# Side-chain substitutions in a minibinder against an Actinomycetes site-specific integrase

The target was a site-specific integrase from Actinomycetes, possibly a single domain of it.

Target sequence: MSGEAPGSARLVLARNVVHLDPAPAMFTAMLEGWAHQQAAQFLQSDTIKARLRLIRRLEEFTGLYPWQWTPQEGEAFITHLRAPRPGKSKGMEVSTARSYEVTITLFVSYLLDPRYEWVRICLDRFGEAPQAVFHEGNSVAHTVDFEANPSRRPLAYDEIQALFDAADARPAQIRSQGRKGTLCALRDAAVLKVIYGYGTRRTESSKVDLVDLRRNPKAPAFGPYGSVLVRYGKSTKGAPSRRRTVLTVPELDWVTDTWDYWLTELRPLFSPGRHPAAWVTERAGRLSSPGFYGG

Starting minibinder: MSDKPTEFMLMMMYYYDPKDGKTKKEFIVYFKEGGKQRKVSIYDPKNIGAAFRELSKYFPPETLEEILKAILNN

A model of the two together, with the target as the first chain:
């Protein structure tokens, strides 16, 4: 590809320019080139302008130019935007944060595409090049079309994240309704996270006892939360329920924090005494399957 | 002494002109004046005279000549 596509750029007379700090001008040129590329794809002018404003916000937030950005910059920016502002109960919505990640990804993809020659310019001028800022491990997944019959598809990552964010927001939303309501909302958020993390069914999770949480000798880093013994199916006279072991894996290391928070900080506030169930009601009984999702 | 800037960055970019459906070249002179970023775009023969009149407010004739030479060689 010859690098003559709309949005491609070449530096001319760079060696004849004495004493100009090229970094701010280079960033402006990148934005203009990207605007040309988007216009050639017939994006509306207002959409292009909004995208450019977002990229300038990222530059202002990081104090770094695109050839200096790493995944850490993307993570910090989204975390900053999602943090609750003073006097607000929550920060930016998941769907808006997702849109911002997509926009940043499109810009960096434009810079990385050899048709536009920005990698070469950055290497020649700065000795650095842009890199992908968002990857599967640090991005909010797209919302998949959630049809009227959701039992036929798994939830997408961003639908799951929206559920987690909603569950995490409920304690503040119902705080005025008394201590028991707040505690139940905190429990329900923890339940949701553990169910998702292990892929267990609601009825299976209601049957989990404290003794079912086990260390995994092959993964000592997870401490007492290395595996969960899950019971399923009916128990009949003379025959125990079927069971399987679900392992905590590195992709689910956040589940150990959820278990620890629930078991050490929240569950005692329900006054469960010696009750064997991992999940308990405000009356210190076993949390039933209908109670796992509220409502 | 010189009260005009002599520093600039010259870029060549391609853009799509919807009026005639063609991909075209643009030259952009980036510079600073009073600490503020400025630019002047040069994108067709009709514009080149106006662009160089604007650039002449900021650059001496020998710099304008170097810019013109660079444009004509690209």
């Amino acid at each position: 590809m010859s690098g003559e596509a709309p949005g491609s750029a070449r530096l001319v007379l760079a060696r004849n320019v004495v004493h100009l700090d090229p970094a701010p001008a280079m960033f402006t040129a990148m934005l203009e080139g990207w605007a040309h590329q988007q216009a050639a794809q017939f994006l509306q002018s207002d959409t292009i302008k909004a995208r450019l404003r977002l990229i300038r916000r990222l530059e202002e937030f990081t104090g770094l130019y695109p050839w200096q950005w790493t995944p850490q910059e993307g993570e910090a920016f989204i975390t900053h935007l999602r943090a609750p502002r003073p006097g607000k109960s929550k920060g930016m919505e998941v769907s808006t944060a997702r849109s911002y990640e997509v926009t940043i990804t499109l810009f960096v993809s434009y810079l990385l595409d050899p048709r536009y020659e920005w990698v070469r310019i950055c290497l020649d001028r700065f000795g650095e090049a842009p890199q992908a800022v968002f990857h599967e491990g640090n991005s909010v997944a797209h919302t998949v079309d959630f049809e009227a019959n959701p039992s036929r598809r798994p939830l997408a990552y961003d639908e799951i994240q929206a559920l987690f964010d909603a569950a995490d927001a409920r304690p503040a939303q119902i705080r005025s309704q008394g201590r028991k309501g707040t505690l139940c909302a905190l429990r329900d958020a923890a339940v949701l996270k553990v169910i998702y993390g292990y892929g267990t069914r609601r009825t299976e999770s209601s049957k989990v006892d404290l003794v079912d949480l086990r260390r995994n000798p092959k993964a000592p880093a997870f401490g007492p939360y290395g595996s969960v013994l899950v019971r399923y199916g009916k128990s009949t006279k003379g025959a125990p329920s079927r069971r399987r072991t679900v392992l905590t894996v590195p992709e689910l290391d956040w589940v150990t924090d959820t278990w620890d928070y629930w078991l050490t900080e929240l569950r005692p506030l329900f006054s469960p005494g010696r009750h064997p169930a991992a999940w308990v009601t405000e009356r210190a009984g076993r949390l039933s399957s209908p109670g796992f999702y509220g409502g | 002494m010189s009260d005009k800037p002599t520093e600039f960055m010259l870029m060549m970019m391609y853009y799509y002109d919807p009026k005639d459906g063609k991909t075209k070249k643009e030259f952009i002179v980036y510079f600073k004046e009073g600490g503020k970023q400025r630019k002047v775009s040069i994108y067709d023969p009709k514009n080149i005279g106006a662009a160089f009149r604007e650039l002449s407010k900021y650059f001496p004739p020998e710099t304008l000549e170097e810019i013109l030479k660079a444009i004509l060689n690209n």

Every structure and every verdict on binding came from a computational prediction of the interface, with nothing measured.

## The face against the target helix

Design 1, Met12Trp/Tyr30His, was predicted to bind worse than the starting sequence, which remained the reference. On the binder's second strand, Tyr30 had covered target Ala25, Thr28 and Ala29 and hydrogen-bonded to Glu32, whereas the smaller histidine reached only Ala25. On the first strand, Trp12 kept the backbone bond to target Arg10 but shifted its packing from that residue to Val12. Reduced coverage of the helix was a plausible cost, though either substitution could have been responsible.

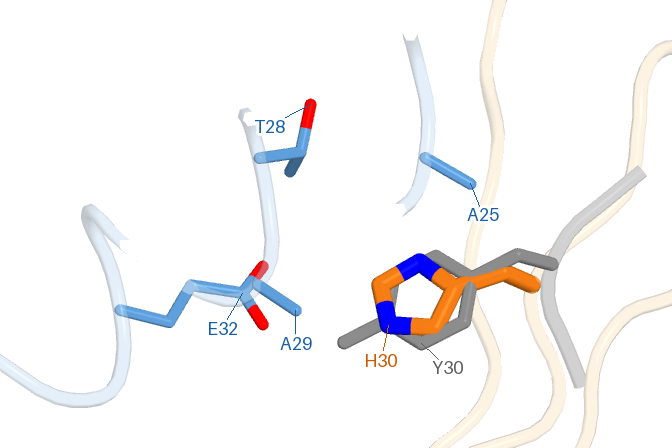
Tyr30His beside target Ala25, Thr28, Ala29 and Glu32, with the old side chain gray, the new one orange and target residues blue. Each close-up shows one of several predicted models, with close polar atoms joined by dashes; the text follows the consensus of the predictions, so the two can differ.

Glu26Lys/Tyr30Phe, in design 2, was predicted to improve binding and became the reference. Lys26, on the second strand, preserved the glutamate's hydrogen bond to target His36 while adding packing and a salt bridge with target Glu32. Phe30 gave up the hydroxyl's bond to Glu32 but covered the same three helix residues. Replacing an acid with a base beside Glu32 probably helped, although the two effects were not separated.

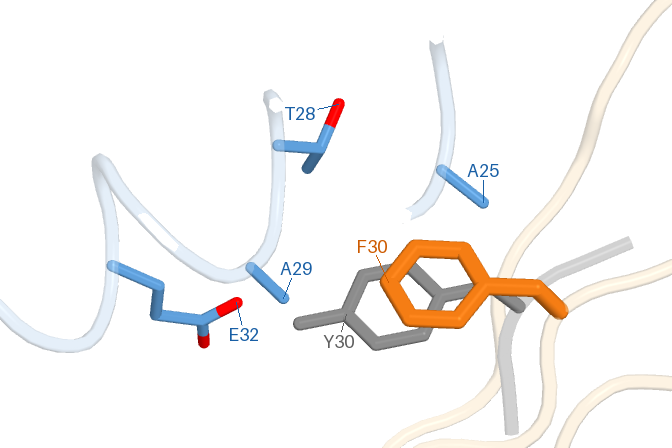
Tyr30Phe beside target Ala25, Thr28, Ala29 and Glu32.

Design 3 introduced Met13Phe/Glu66Arg and scored below the reference. Phe13, on the first strand, retained methionine's contacts with target Ala29, Glu32, Gly33 and His36 and added Ala9. On the binder's second helix, Glu66 had formed a salt bridge with target Arg15, and arginine instead brought two positive charges together. Repulsion was the more evident explanation, but a poorer fit of the rigid ring could not be excluded.

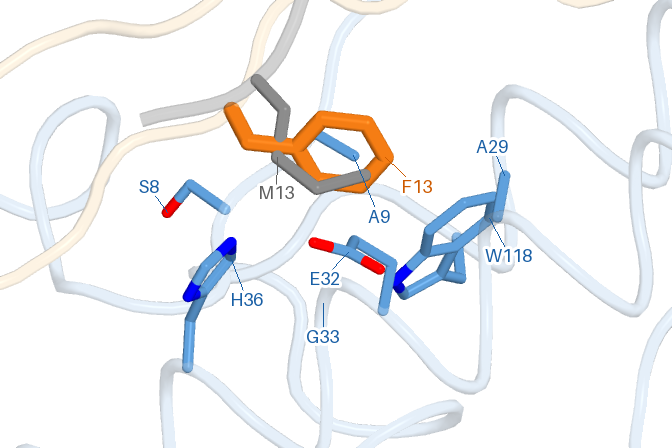
Met13Phe among target Ala9, Ala29, Glu32, Gly33 and His36.

## The two ends of the first strand

With Glu7Tyr/Tyr14Asp, design 4 was far less likely to bind, by the model. Glu7, in the loop before the binder's first strand, had hydrogen-bonded to the backbone of target Val18, His19 and Leu20. Tyrosine packed against this loop without those bonds. Asp14 kept the backbone pairing with target Gly7 and Ser8, but put a negative charge against target Glu4, where the tyrosine ring had rested. Either lost bonds or charge repulsion could have explained the drop.

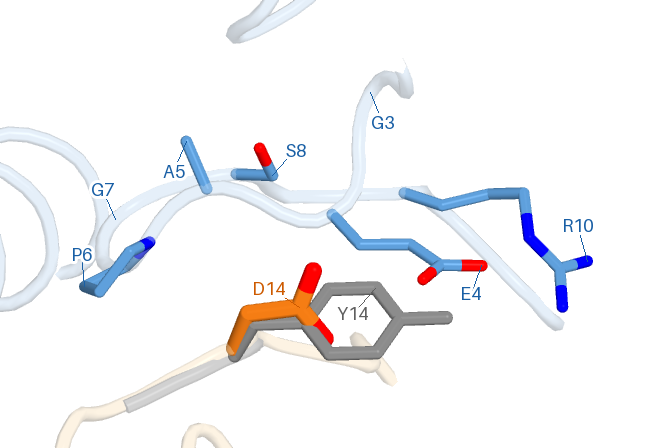
Tyr14Asp near target Glu4, Gly7, Ser8 and Arg10.

Design 5, Glu7Asp/Lys32Arg, scored about level with the reference and was not retained. The shorter Asp7 lost most of the glutamate's packing but still bonded to the same stretch of target backbone. On the second strand, Arg32 lay against target His19, giving up lysine's backbone bond there and its contact with Leu20. These peripheral contacts appeared to tolerate conservative changes.

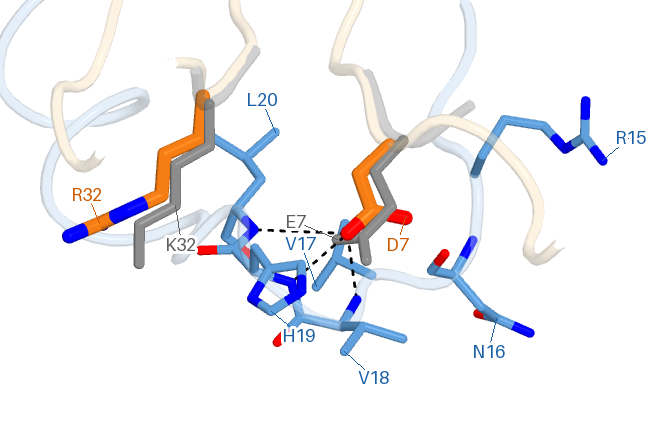
Glu7Asp/Lys32Arg along the target segment from Arg15 to Leu20.

The model predicted worse binding for Phe8Trp/Glu66Asp, design 6. Trp8, at the start of the first strand, reproduced phenylalanine's packing on target Leu13 and Arg15 and its backbone bond to Arg15, so the larger ring gained nothing. Asp66 kept the salt bridge to Arg15 but no longer reached Leu13, and binder Gln37 lost touch with target Pro24. Charge alone may therefore have been insufficient at position 66.

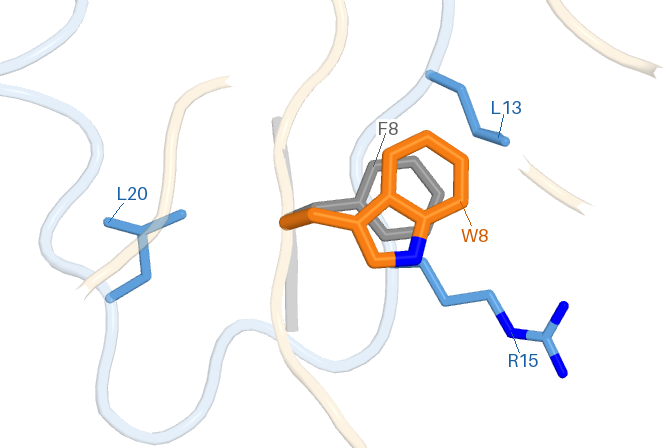
Phe8Trp beside target Leu13, Arg15 and Leu20.

## The nonpolar contacts and their borders

Design 7, Met13Gln/Phe30Tyr, scored far below the reference. Gln13 hydrogen-bonded to the backbone of target Ala29 and Gly33 but lost much of methionine's packing along the helix, while Tyr30 recovered its bond to target Glu32. Since tyrosine had served in the starting design, glutamine was the likelier cause. A polar amide is costly to remove from water, and its new bonds may not have repaid that cost.

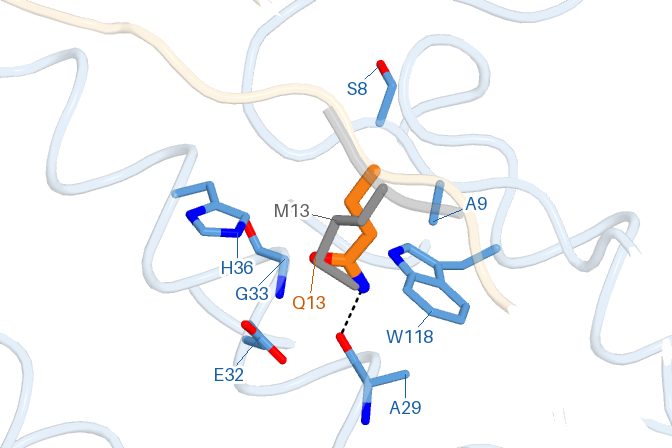
Met13Gln among target Ala9, Ala29, Glu32, Gly33 and His36.

In design 8, Phe8Leu/Gln37Met was predicted to impair binding. Leu8 left target Leu13 and Arg15, packing instead on Val17 and pairing with the backbone of Val18 and Leu20, while neighbouring binder Glu7 lost several loop contacts. Met37, on the third strand, touched target Leu20, Pro24 and Ala25 just as glutamine had. The rearrangement suggested that the aromatic ring had helped position this end of the first strand.

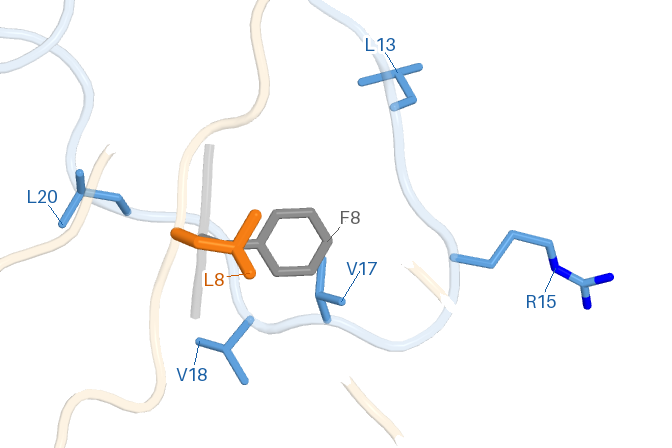
Phe8Leu near target Leu13, Arg15, Val17, Val18 and Leu20.

Met11Gln/Phe30Met left design 9 much less likely to bind, according to the model. No reliable complex was obtained, so only the former contacts could be interpreted. Met11, midway along the first strand, had sat among target Leu11, Met26, Ala29 and Trp118, with Phe30 covering the adjacent helix surface. A polar group in that hydrophobic site, together with the loss of the flat ring, may have undermined the centre of the interface.

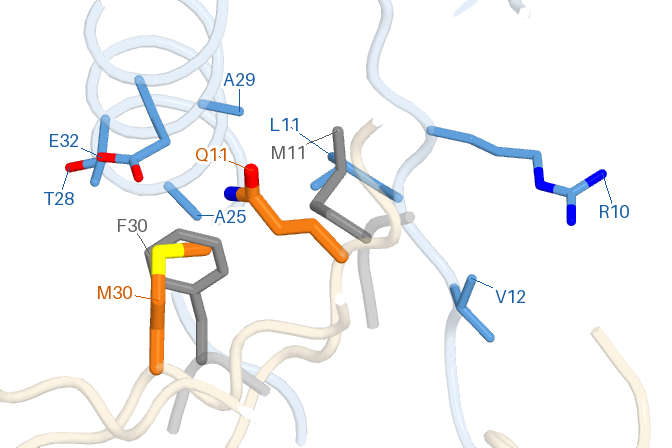
Met11Gln/Phe30Met with target Leu11, Ala25, Thr28, Ala29 and Glu32.

Design 10, Leu10Asn/Lys26Gly, was also predicted to bind far worse, and its placement on the target was too uncertain to read. Leu10 had packed on target Val12 and paired with the backbone of Val12 and Leu13, while Lys26 had engaged target Glu32 and His36. Asparagine removed nonpolar surface, and glycine removed a side chain altogether. Both also favour strands poorly, so the binder's sheet itself may have been weakened.

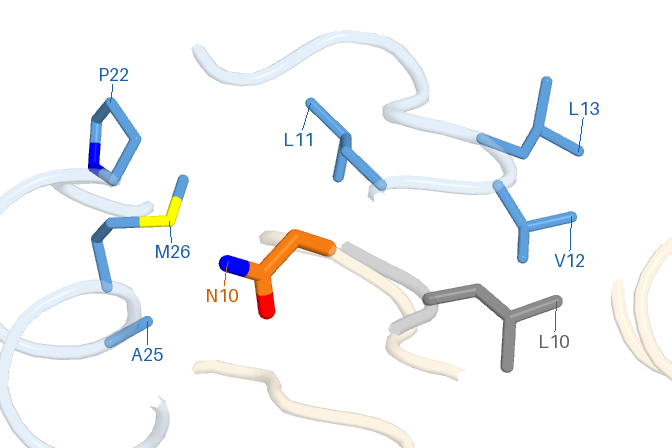
Leu10Asn, laid onto the earlier design's pose, near target Leu11, Val12 and Leu13.

Ile28Tyr/Glu66Trp placed design 11 below the reference in predicted binding. On the second strand, Ile28 had only grazed target Glu32, whereas tyrosine hydrogen-bonded to both Glu32 and His36. Trp66 rested on target Arg15 but lacked the salt bridge and the Leu13 contact, and binder Glu7 lost bonds to the target loop. These losses apparently outweighed any gain, consistent with the other designs that replaced Glu66.

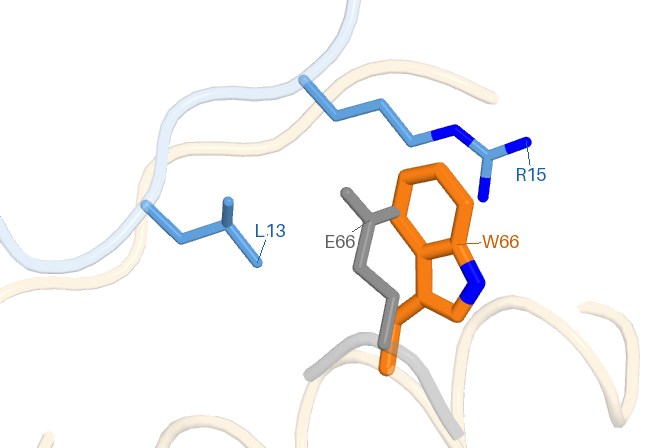
Glu66Trp beside target Leu13 and Arg15.

## Along the paired strands

Design 12, Glu7Tyr/Asn74Asp, was predicted to bind about as well as the reference, which was kept. Tyr7 again forfeited the hydrogen bonds to the target loop. At the binder's C-terminus, Asp74 exchanged packing on target Val12 for a salt bridge with Arg10. Unless that bridge masked a substantial penalty, Glu7Tyr was tolerable, which pointed to Tyr14Asp as the main liability in design 4.

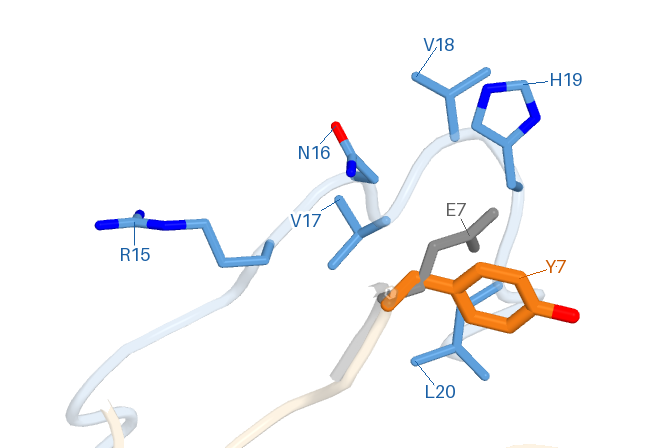
Glu7Tyr along the target segment from Arg15 to Leu20.

Predicted binding was greatly impaired by Leu10Ile/Met13Trp in design 13. Ile10 preserved the backbone pairing and added packing on target Leu13. Trp13 gained target Ala9 and a backbone bond to Ala29 but lost Gly33, and binder Lys26 no longer bonded to target His36. The bulky indole may have fitted poorly where the flexible methionine had followed the helix surface.

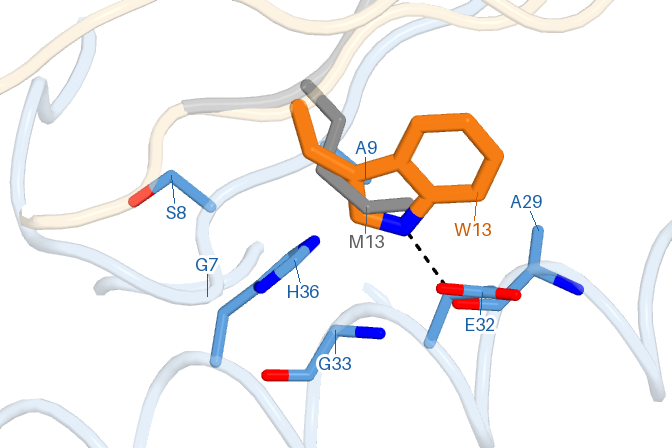
Met13Trp among target Ala9, Ala29, Glu32, Gly33 and His36.

Design 14, Met9Leu/Ser41Asn, scored above the reference and replaced it. On the first strand, Met9 had touched target Leu11, Pro22, Ala25 and Met26. Leucine kept the first two and traded the others for Ala14, Val17 and Leu20. On the third strand, Asn41 formed a hydrogen bond to target Glu32, which serine had scarcely reached, and binder Asn74 also gained a bond to target Arg10. Both the branched side chain's fit in a nonpolar site and the amide's longer reach could have contributed.

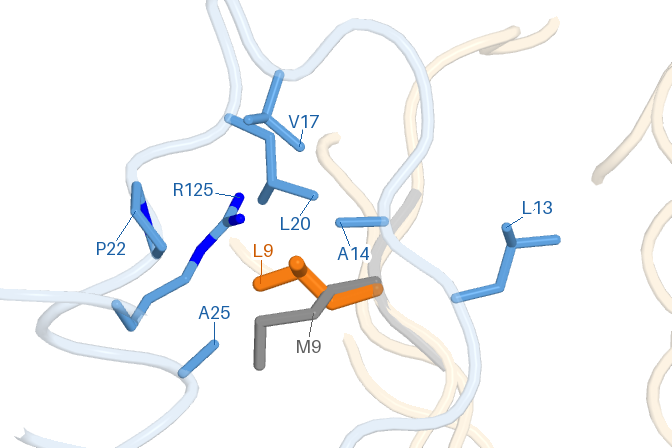
Met9Leu among target Ala14, Val17, Leu20, Pro22 and Ala25.

Design 15 carried Leu10Ile/Lys26Gln and was predicted to bind worse than this new reference. Ile10 made the same contacts as leucine. Gln26 hydrogen-bonded to target Glu32 and His36 but lacked lysine's salt bridge and its packing on His36, making the lost charge the more plausible cause. The decline was smaller than in design 13, which also contained Ile10, lending some support to a penalty from Trp13 there.

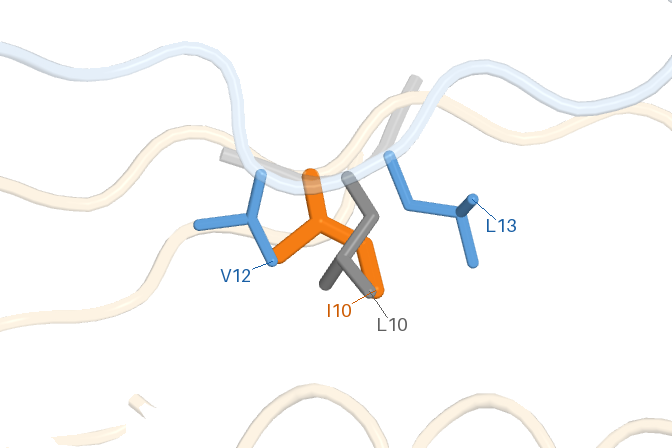
Leu10Ile beside target Val12 and Leu13.

## What the target asks of a binder

The best design overall was design 14, which carried Met9Leu/Glu26Lys/Tyr30Phe/Ser41Asn and was predicted to bind far better than the starting sequence, with a confidently modelled interface.

Final minibinder: MSDKPTEFLLMMMYYYDPKDGKTKKKFIVFFKEGGKQRKVNIYDPKNIGAAFRELSKYFPPETLEEILKAILNN

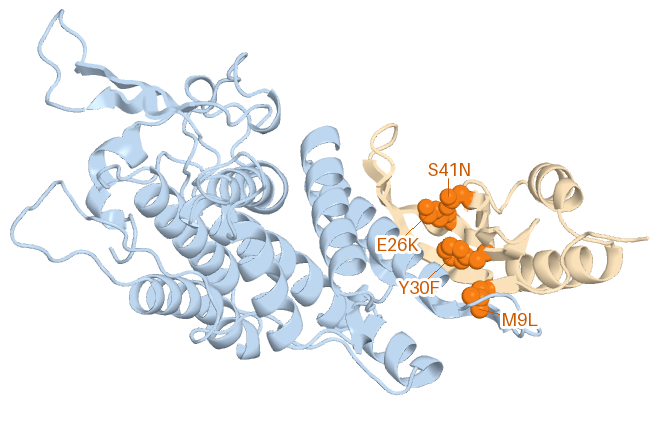
The whole final complex, with the target pale blue, the binder pale orange and side chains that differ from the start shown as orange spheres.

Because substitutions came in pairs, preferences at single positions remained inferences. The predictions favoured a first strand that paired with the target backbone between Gly7 and Arg15 and presented nonpolar side chains: phenylalanine at binder position 8, leucine at 9 and 10, and methionine at 11 and 13. Against the target helix, they favoured Phe30 over the small residues Ala25 and Ala29, with Lys26 and Asn41 complementing target Glu32. Binder Glu66 supplied both the charge for target Arg15 and the length to reach Leu13, whereas positions 7, 32 and 74 seemed more permissive.

The predictions argued against polar residues at binder positions 10, 11 and 13, aromatic bulk at 13, an acid at 14 beside target Glu4, and giving up the positive charge at 26 or the glutamate at 66. Extra hydrogen bonds did not rescue designs that sacrificed nonpolar packing or an established salt bridge.